# Mutations in a minibinder designed against a Bacteroidota single-stranded DNA-binding protein

The target is a single-stranded DNA-binding protein from Bacteroidota.

Target sequence: MSSNNRVELTGFLDQDAKIIEQEGKKFVALSIATTDSYKDDAGQWHEKETIWHNVLVFRPAAIQFAEKLKKGDKVELVGSLSYKPFKDEKGNTHNQAAIIAGFVQHQPKKSEEPNQEEINTALQK

Starting minibinder sequence: SEELFELVEEAFEALEFVVAGDEEIYELAQKVLNRIVKKGSLEAMERFQSFLASVALEIAKGTMTKEQAKEELKNFLEELLKELE

Predicted starting complex, target first:
């Protein structure tokens, strides 16, 4: 894609996938939480604020994976950013962001990821 | 161009959800998409995709019905078509 509007996220569902279905058509809405961390000068790890992302899934193949996702599932997605301005009750303009995901995959939780020893063994084959 | 066609394809699934069961709006949407492609307006396509995403998000949140979304889409399409003339 020649567009620079490409997003890749890895995070956790903060609630079950929401399926919106009407007149034989459907899409899936996901809420994905991400929390970055950093290491300070003393070597201690700290977490930044958690950010919740609105994710929409329209492609049928991606829906098949996304509709099965549950709160706490770790996922990887690829999509694009979409913004729409809206006005609040005081007339202030805000931007509502959503990610249109063309690809969604369940990813094993961190405790299920191979450790460095397992990775090194696989690479030697 | 090829980039524009790819964006049209990605947005099409969202469009089908919103316009399902309404042939008039579907035909208007196709007319607008064809005009965007003929003009090669990436900006207009991005605006169209953003509109569809925002409407779908409001439906998912329960702050907009599908019937309200269809009306908003019709108004948006008519305005965008006028801008593309």
């Amino acid at each position: 894609m020649s567009s620079n509007n490409r997003v890749e996220l890895t995070g956790f569902l903060d609630q079950d996938a929401k399926i919106i279905e009407q007149e034989g058509k459907k899409f899936v809405a996901l809420s994905i939480a991400t929390t970055d961390s950093y290491k300070d000068d003393a070597g201690q790890w700290h977490e930044k604020e958690t950010i919740w992302h609105n994710v929409l899934v329209f492609r049928p193949a991606a829906i098949q994976f996304a509709e099965k996702l549950k709160k706490g599932d770790k996922v990887e997605l690829v999509g694009s950013l979409s913004y729409k301005p809206f006005k609040d009750e005081k007339g202030n303009t805000h931007n509502q962001a959503a990610i249109i995901a063309g690809f969604v995959q369940h990813q094993p939780k961190k405790s299920e990821e191979p450790n460095q020893e397992e990775i090194n063994t696989a690479l030697q084959k | 161009s090829e980039e524009l066609f790819e964006l049209v394809e990605e947005a099409f699934e969202a469009l089908e959800f919103v316009v399902a069961g309404d042939e008039e709006i579907y035909e208007l949407a196709q007319k607008v998409l064809n005009r965007i492609v003929k003009k090669g307006s990436l900006e207009a396509m991005e605006r169209f995709q953003s509109f569809l995403a925002s409407v779908a998000l409001e439906i998912a949140k329960g702050t907009m019905t599908k019937e309200q979304a269809k009306e908003e889409l019709k108004n948006f399409l008519e305005e965008l078509l006028k801008e593309l003339e």

All structures and outcomes described here are computed, and none is measured in an experiment.

## 1. Glu3Tyr

Glu3, in the binder's first helix, rests against target Ser2 and hydrogen-bonds to it. Replacing it with tyrosine is predicted to boost binding, and this variant becomes the best design so far. Tyr3 only grazes target Asn4 and Asn5, so its contacts do little to explain the gain.

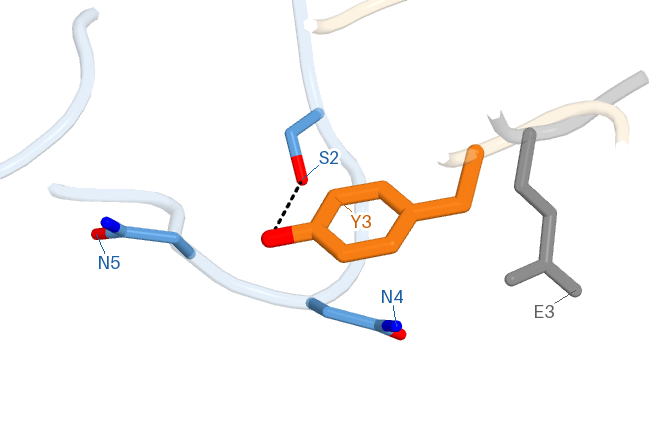
Glu3Tyr beside target Ser2, Asn4 and Asn5, with the old side chain in gray, the new one in orange and target residues in blue. Dashes in these pictures mark polar contacts in a single prediction; the text counts only contacts that most of the models share.

## 2. Glu16Arg

Further along helix 1, binder Glu16 forms a salt bridge with target Lys25. Arginine here leaves the expected affinity essentially unchanged and is not kept. Arg16 hardly meets Lys25, and binder Glu13 loses contact with target Arg59. The salt bridge therefore seems dispensable.

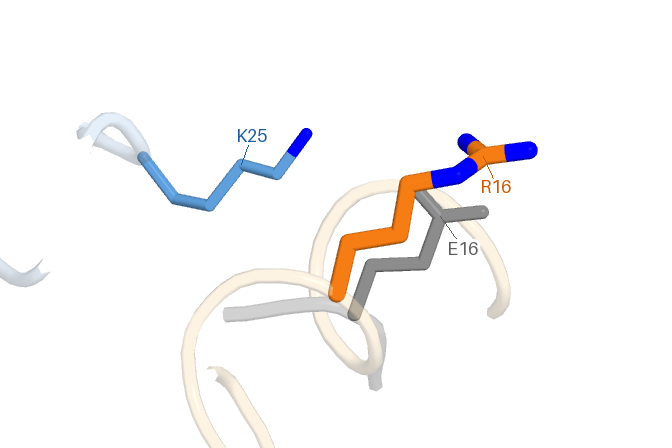
Glu16Arg with target Lys25.

## 3. Glu6Leu and Ala53Leu

Binder Glu6 brushes target Ser3, while Ala53, in helix 3, lies against target Ile100. Changing both to leucine is predicted to diminish binding sharply, and the variant is discarded. No reliable bound arrangement emerges. Leucine may be too bulky for the space beside Ile100, but either mutation could be responsible.

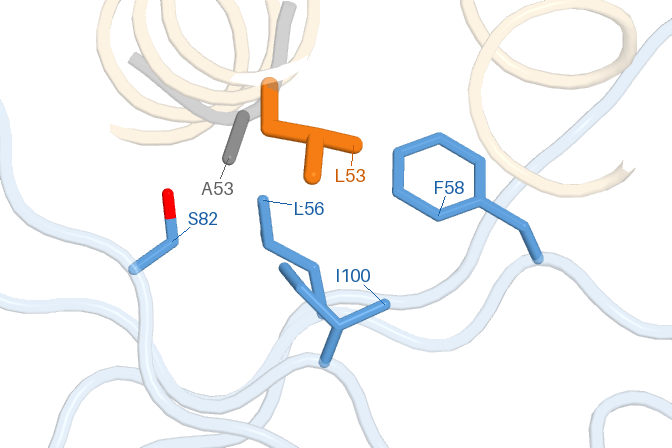
Ala53Leu with target Leu56, Phe58, Ser82 and Ile100.

## 4. Glu10Gly

Glu10, in the binder's first helix, makes marginal contact with target Ser80. Glycine is expected to reduce affinity, so glutamate stays. The model cannot place this variant with confidence. Glycine removes a polar group and tends to destabilize helices, and either effect might contribute.

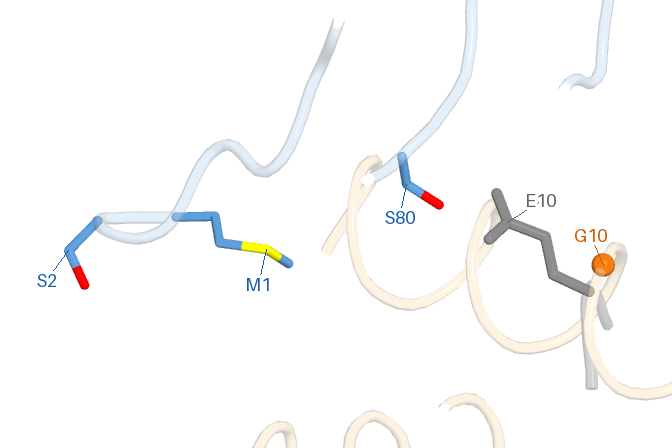
Glu10Gly with target Met1, Ser2 and Ser80.

## 5. Lys61Arg

Binder Lys61, in helix 3, just reaches target Gln96. With arginine in its place, predicted binding stays about level, and the mutation is not adopted. Arg61 does hydrogen-bond to Gln96, but the bond apparently adds little, perhaps because water competes for the same groups.

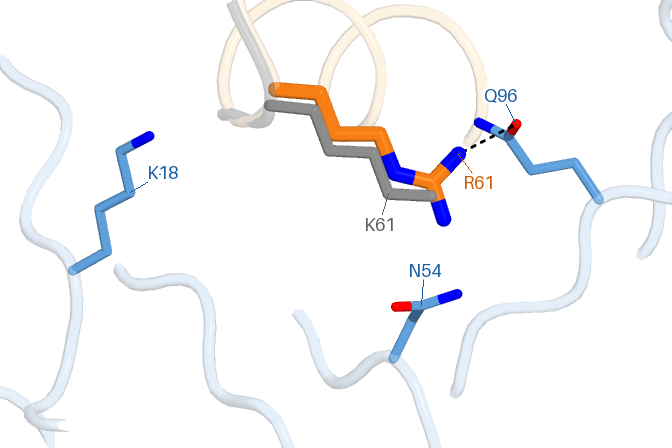
Lys61Arg with target Lys18, Asn54 and Gln96.

## 6. Tyr3Met and Leu57Ile

Binder Tyr3 lightly touches target Asn4 and Asn5, and Leu57, in helix 3, nestles against target Asn54, Leu56 and Gln96. Together, methionine at 3 and isoleucine at 57 are expected to reduce affinity greatly, and neither is kept. The complex has no dependable predicted geometry. Isoleucine branches closer to the backbone than leucine and may fit poorly, although its effect cannot be separated from the loss of tyrosine.

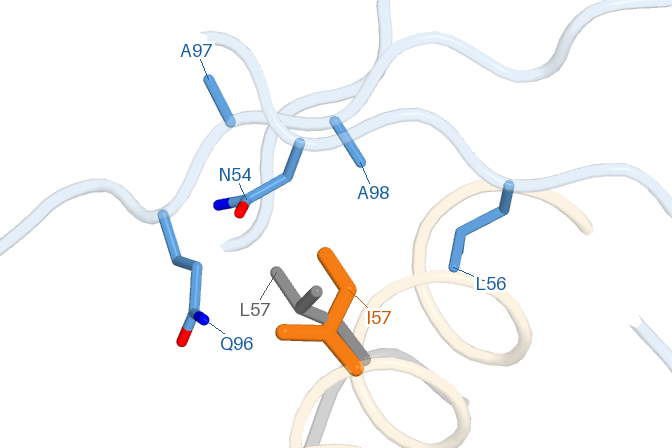
Leu57Ile with target Asn54, Leu56, Gln96, Ala97 and Ala98.

## 7. Ala14Met

Binder Ala14, in helix 1, sits against target Phe58. Methionine here is predicted to boost binding, giving a new best design so far. Met14 keeps that contact, and its longer, flexible side chain probably covers the aromatic ring more fully.

Elsewhere in the binder, Glu6 meets target Ser2 and Phe17 gains a backbone hydrogen bond with target Gln22. Binder Gln49 leaves target Ile100 and replaces binder Ser50 as the hydrogen-bond partner of target Ser82.

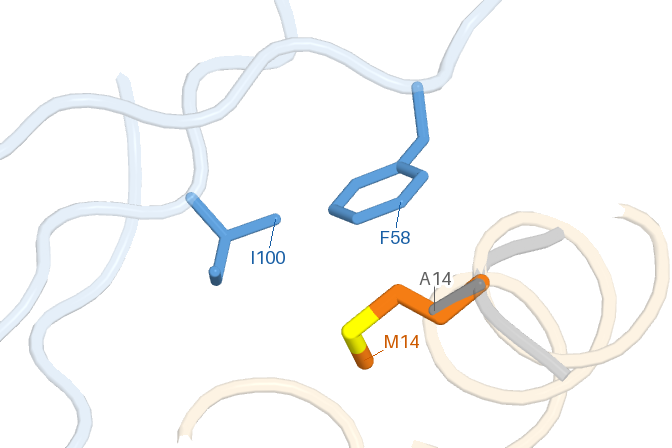
Ala14Met with target Phe58 and Ile100.

## 8. Ala20Met

Ala20, in the loop after the binder's first helix, contacts target Glu23 and Lys25. Methionine at this position is predicted to diminish binding severely and is rejected. Met20 touches the same residues, but the binder's hydrogen bonds from Phe17 to target Gln22 and from Gln49 to target Ser82 disappear, while Ser50 and Lys66 pick up those partners. A bulky, nonpolar group beside these charged residues may shift the whole binder.

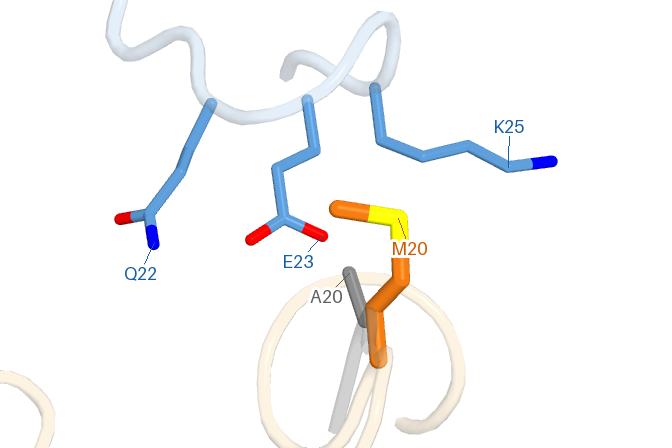
Ala20Met with target Gln22, Glu23 and Lys25.

## 9. Glu6Gln and Leu80Met

Binder Glu6 leans on target Ser2, whereas binder Leu80, in helix 4, has no consistent target contact. The combination of Gln6 and Met80 is expected to enhance affinity, and both are carried forward. Gln6 skims target Asn5 and Ser80, and Met80 still has no stable partner on the target. Binder Tyr3 now hydrogen-bonds to target Asn5, and binder Glu9 forms a salt bridge with target Arg59. The benefit may thus be indirect, and neither mutation can be credited alone.

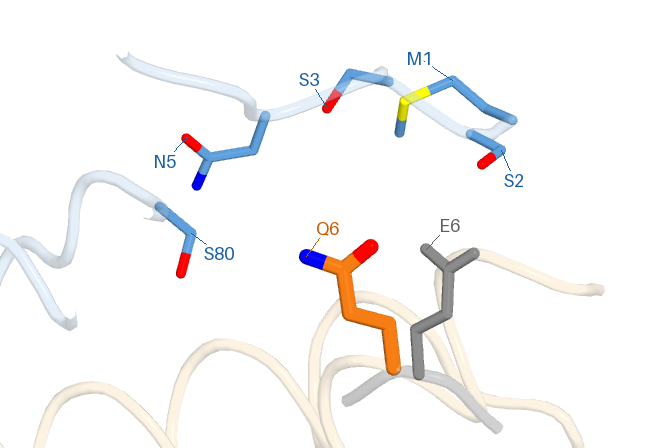
Glu6Gln with target Met1, Ser2, Ser3, Asn5 and Ser80.

## 10. Glu10Met and Phe17Tyr

Binder Glu10 now hydrogen-bonds to target Ser80. Binder Phe17, in helix 1, lies across target Ile20, Glu21, Gln22, Lys25, Lys26 and Phe27, with a backbone hydrogen bond to Gln22. Introducing Met10 and Tyr17 is expected to reduce affinity substantially, so both are dropped.

Met10 contacts target Arg59 and Ile100 but loses the bond to Ser80. Tyr17 leaves target Ile20, Glu21 and Gln22 and meets Phe58, while binder Tyr3 loses target Asn5. The missing carboxylate, the added hydroxyl or both could be the cause.

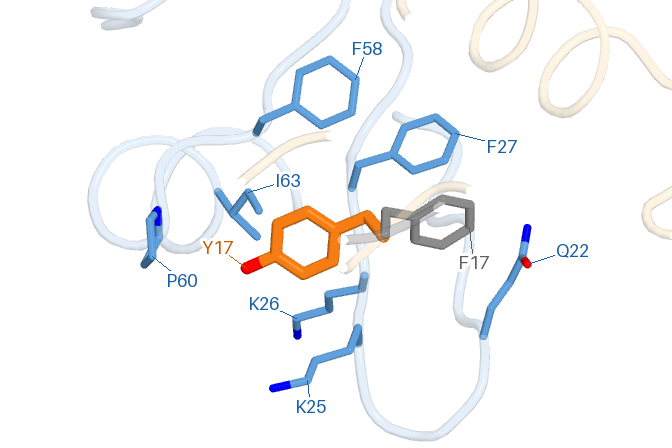
Phe17Tyr with target Gln22, Lys25, Lys26, Phe27 and Phe58.

## 11. Glu10Lys

This mutation reverses the charge of binder Glu10, the hydrogen-bond partner of target Ser80. It is predicted to diminish binding steeply and is not retained. Lys10 still bonds to Ser80, but binder Glu9 and Glu13 lose their salt bridges with target Arg59, and binder Tyr3 loses its bond to target Asn5. A positive charge may disturb the acidic patch facing Arg59. Along with the glycine and methionine variants, this suggests that the carboxylate itself matters.

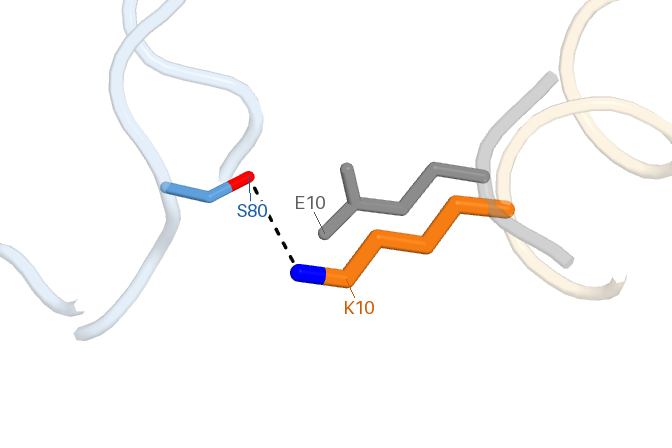
Glu10Lys with target Ser80.

## 12. Glu13Asp and Glu16Lys

In helix 1, binder Glu13 and Glu16 form salt bridges with target Arg59 and Lys25, respectively. Changing them to aspartate and lysine is predicted to boost binding, and the variant becomes the best design so far. Both bridges vanish: Asp13 only brushes target Phe58 and Arg59, and Lys16 scarcely reaches Lys25. Binder Ala20, however, gains contact with target Gln22 and Lys25. Better seating of that loop may explain the gain, though the share of each mutation is unknown.

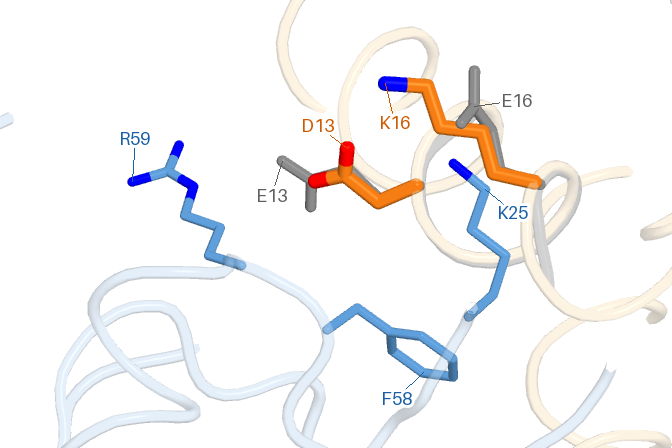
Glu13Asp and Glu16Lys with target Lys25, Phe58 and Arg59.

## 13. Phe17Leu

Binder Phe17 spans target Ile20 to Gln22 and Lys25 to Phe27. Leucine makes no appreciable difference to the expected affinity, and phenylalanine is retained. Leu17 touches target Lys25, Phe27 and Phe58, while binder Val18 reaches Phe58 and binder Ala20 gains a backbone hydrogen bond with target Gln22. These gains may offset losses, including the bonds to target Asn5 and Arg59. An aromatic ring appears optional here.

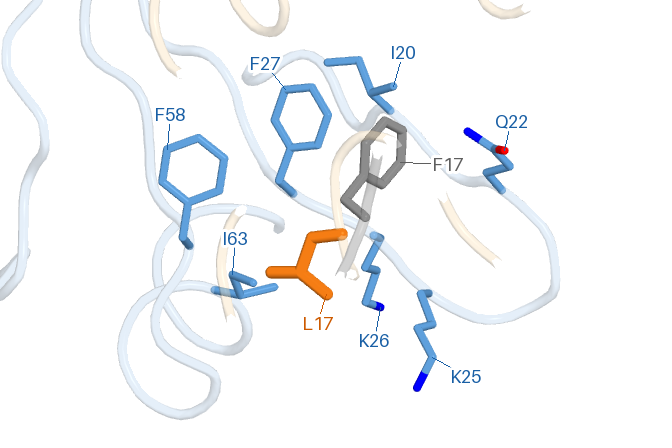
Phe17Leu with target Ile20, Gln22, Lys25, Lys26, Phe27 and Phe58.

## 14. Lys16Asp and Ser50Gly

Binder Lys16 grazes target Lys25, and Ser50, in helix 3, lightly touches target Ser82 and Tyr83. The variant with Asp16 and Gly50 is expected to reduce affinity and is set aside. Asp16 forms a salt bridge with Lys25, and Gly50 makes faint contact with target Ser82 and Lys84. Meanwhile, target Gln22 loses its backbone hydrogen bonds with binder Phe17 and Val18 and its contact with binder Ala20, which may outweigh the new bridge.

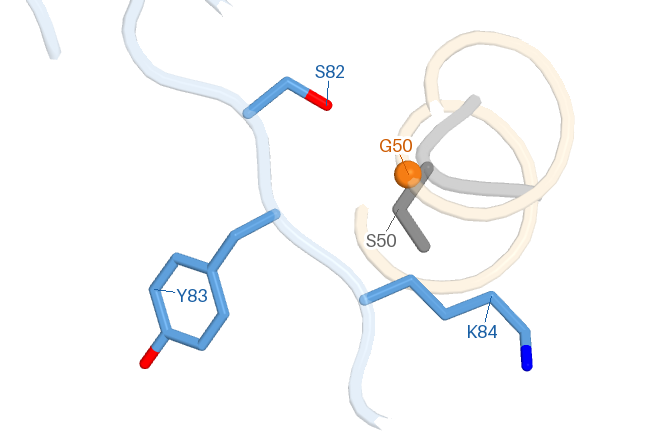
Ser50Gly with target Ser82, Tyr83 and Lys84.

## 15. Lys16Asp

Here binder Lys16, with its slight contact to target Lys25, is the only residue changed. Aspartate alone is predicted to diminish binding, so lysine stays. The salt bridge forms again, but binder Val18 and Ala20 lose target Gln22, and Ala20 also leaves Lys25. This mutation could therefore account for the previous result without Gly50. Since glutamate and arginine perform alike here, charge is an incomplete explanation; the short aspartate may hold Lys25 in a position that unsettles the binder's loop.

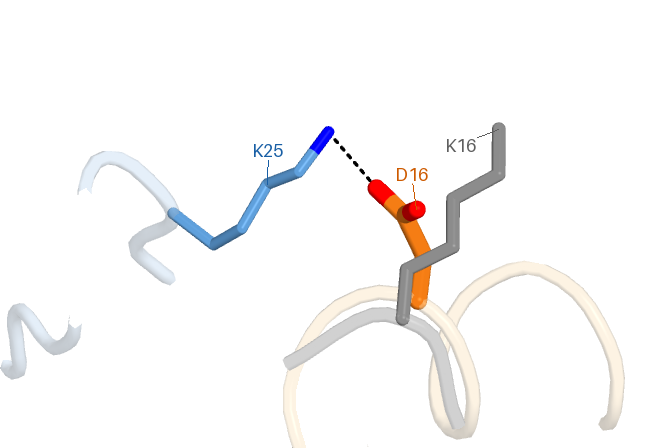
Lys16Asp with target Lys25.

## 16. Gln49Arg

Binder Gln49, in helix 3, hydrogen-bonds to target Ser82. Arginine is expected to enhance affinity, making this the best design so far. Arg49 hydrogen-bonds to target Ser80 and the backbone of Leu81, and lies along Ser82 and Ile100. Binder Ser50 regains its bond to Ser82, and binder Met14 reaches Ile100. Arginine probably suits this strand because its long stem covers nonpolar surface while its tip donates hydrogen bonds.

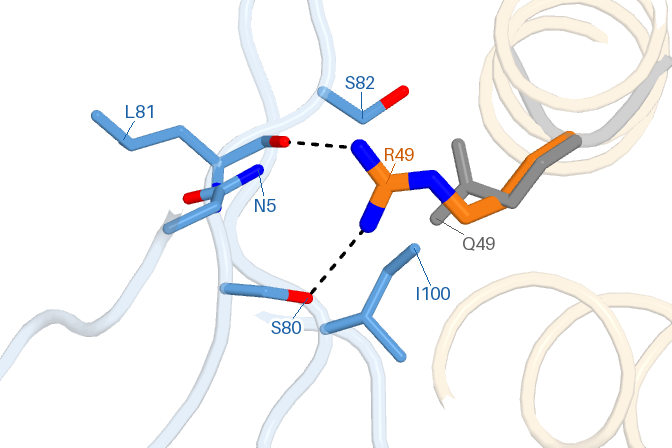
Gln49Arg with target Asn5, Ser80, Leu81, Ser82 and Ile100.

## 17. Tyr3Glu

Binder Tyr3 now rests against target Ser2, Asn4 and Asn5 and hydrogen-bonds to Asn5. Restoring the original glutamate is predicted to diminish binding drastically, and tyrosine is kept. Glu3 touches only Ser2. Despite some new contacts elsewhere, binder Glu10 loses its bond to target Ser80, and binder Val18 and Ala20 lose target Gln22. Tyrosine appears to anchor helix 1, with effects reaching its far end.

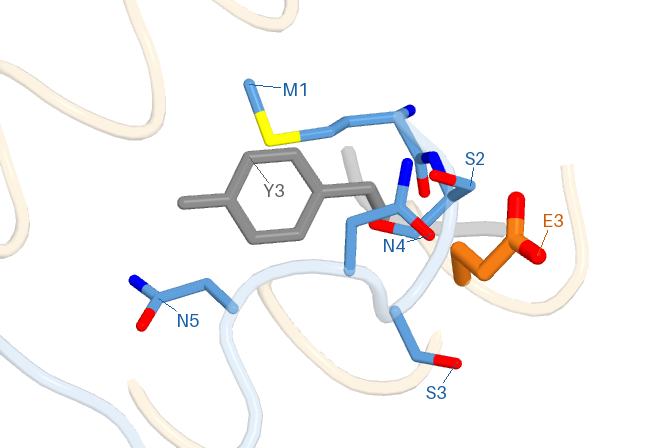
Tyr3Glu with target Met1, Ser2, Ser3, Asn4 and Asn5.

## What the predictions favor against this target

The best design overall is variant 16, which carries Glu3Tyr, Glu6Gln, Glu13Asp, Ala14Met, Glu16Lys, Gln49Arg and Leu80Met. It has a confidently modelled interface and is predicted to bind far more strongly than the starting design.

Final minibinder sequence: SEYLFQLVEEAFDMLKFVVAGDEEIYELAQKVLNRIVKKGSLEAMERFRSFLASVALEIAKGTMTKEQAKEELKNFLEEMLKELE

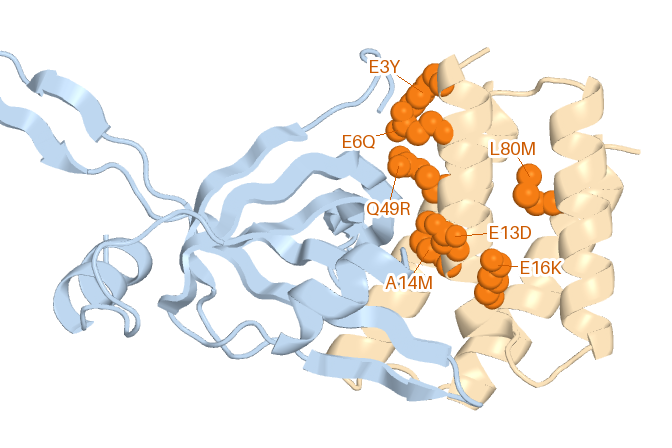
The final complex, with the target in pale blue, the binder in pale orange and side chains that differ from the start as orange spheres.

The predictions favor a nonpolar center. Binder Met14 covers target Phe58 and Ile100, and phenylalanine or leucine at binder position 17 meets target Phe27. Binder Ala56 and Ala60 also contact Phe27, and binder Leu57 adjoins target Leu56, though none of these is tested alone.

Around this center, the favored binder residues are tyrosine at 3 for target Asn5, glutamate at 10 for target Ser80, and arginine at 49 for the target strand from Ser80 to Ser82. Binder Glu9 pairs with target Arg59, and a small residue at binder position 20 appears to let the loop settle against target Gln22.

The predictions disfavor glutamate at binder position 3, glycine or lysine at 10, aspartate at 16 and methionine at 20. Tyr17, Leu53 and Ile57 warrant caution, but each occurs only alongside another mutation. An added salt bridge or hydrogen bond does not by itself improve predicted binding, and its value seems to depend on whether the surrounding contacts survive.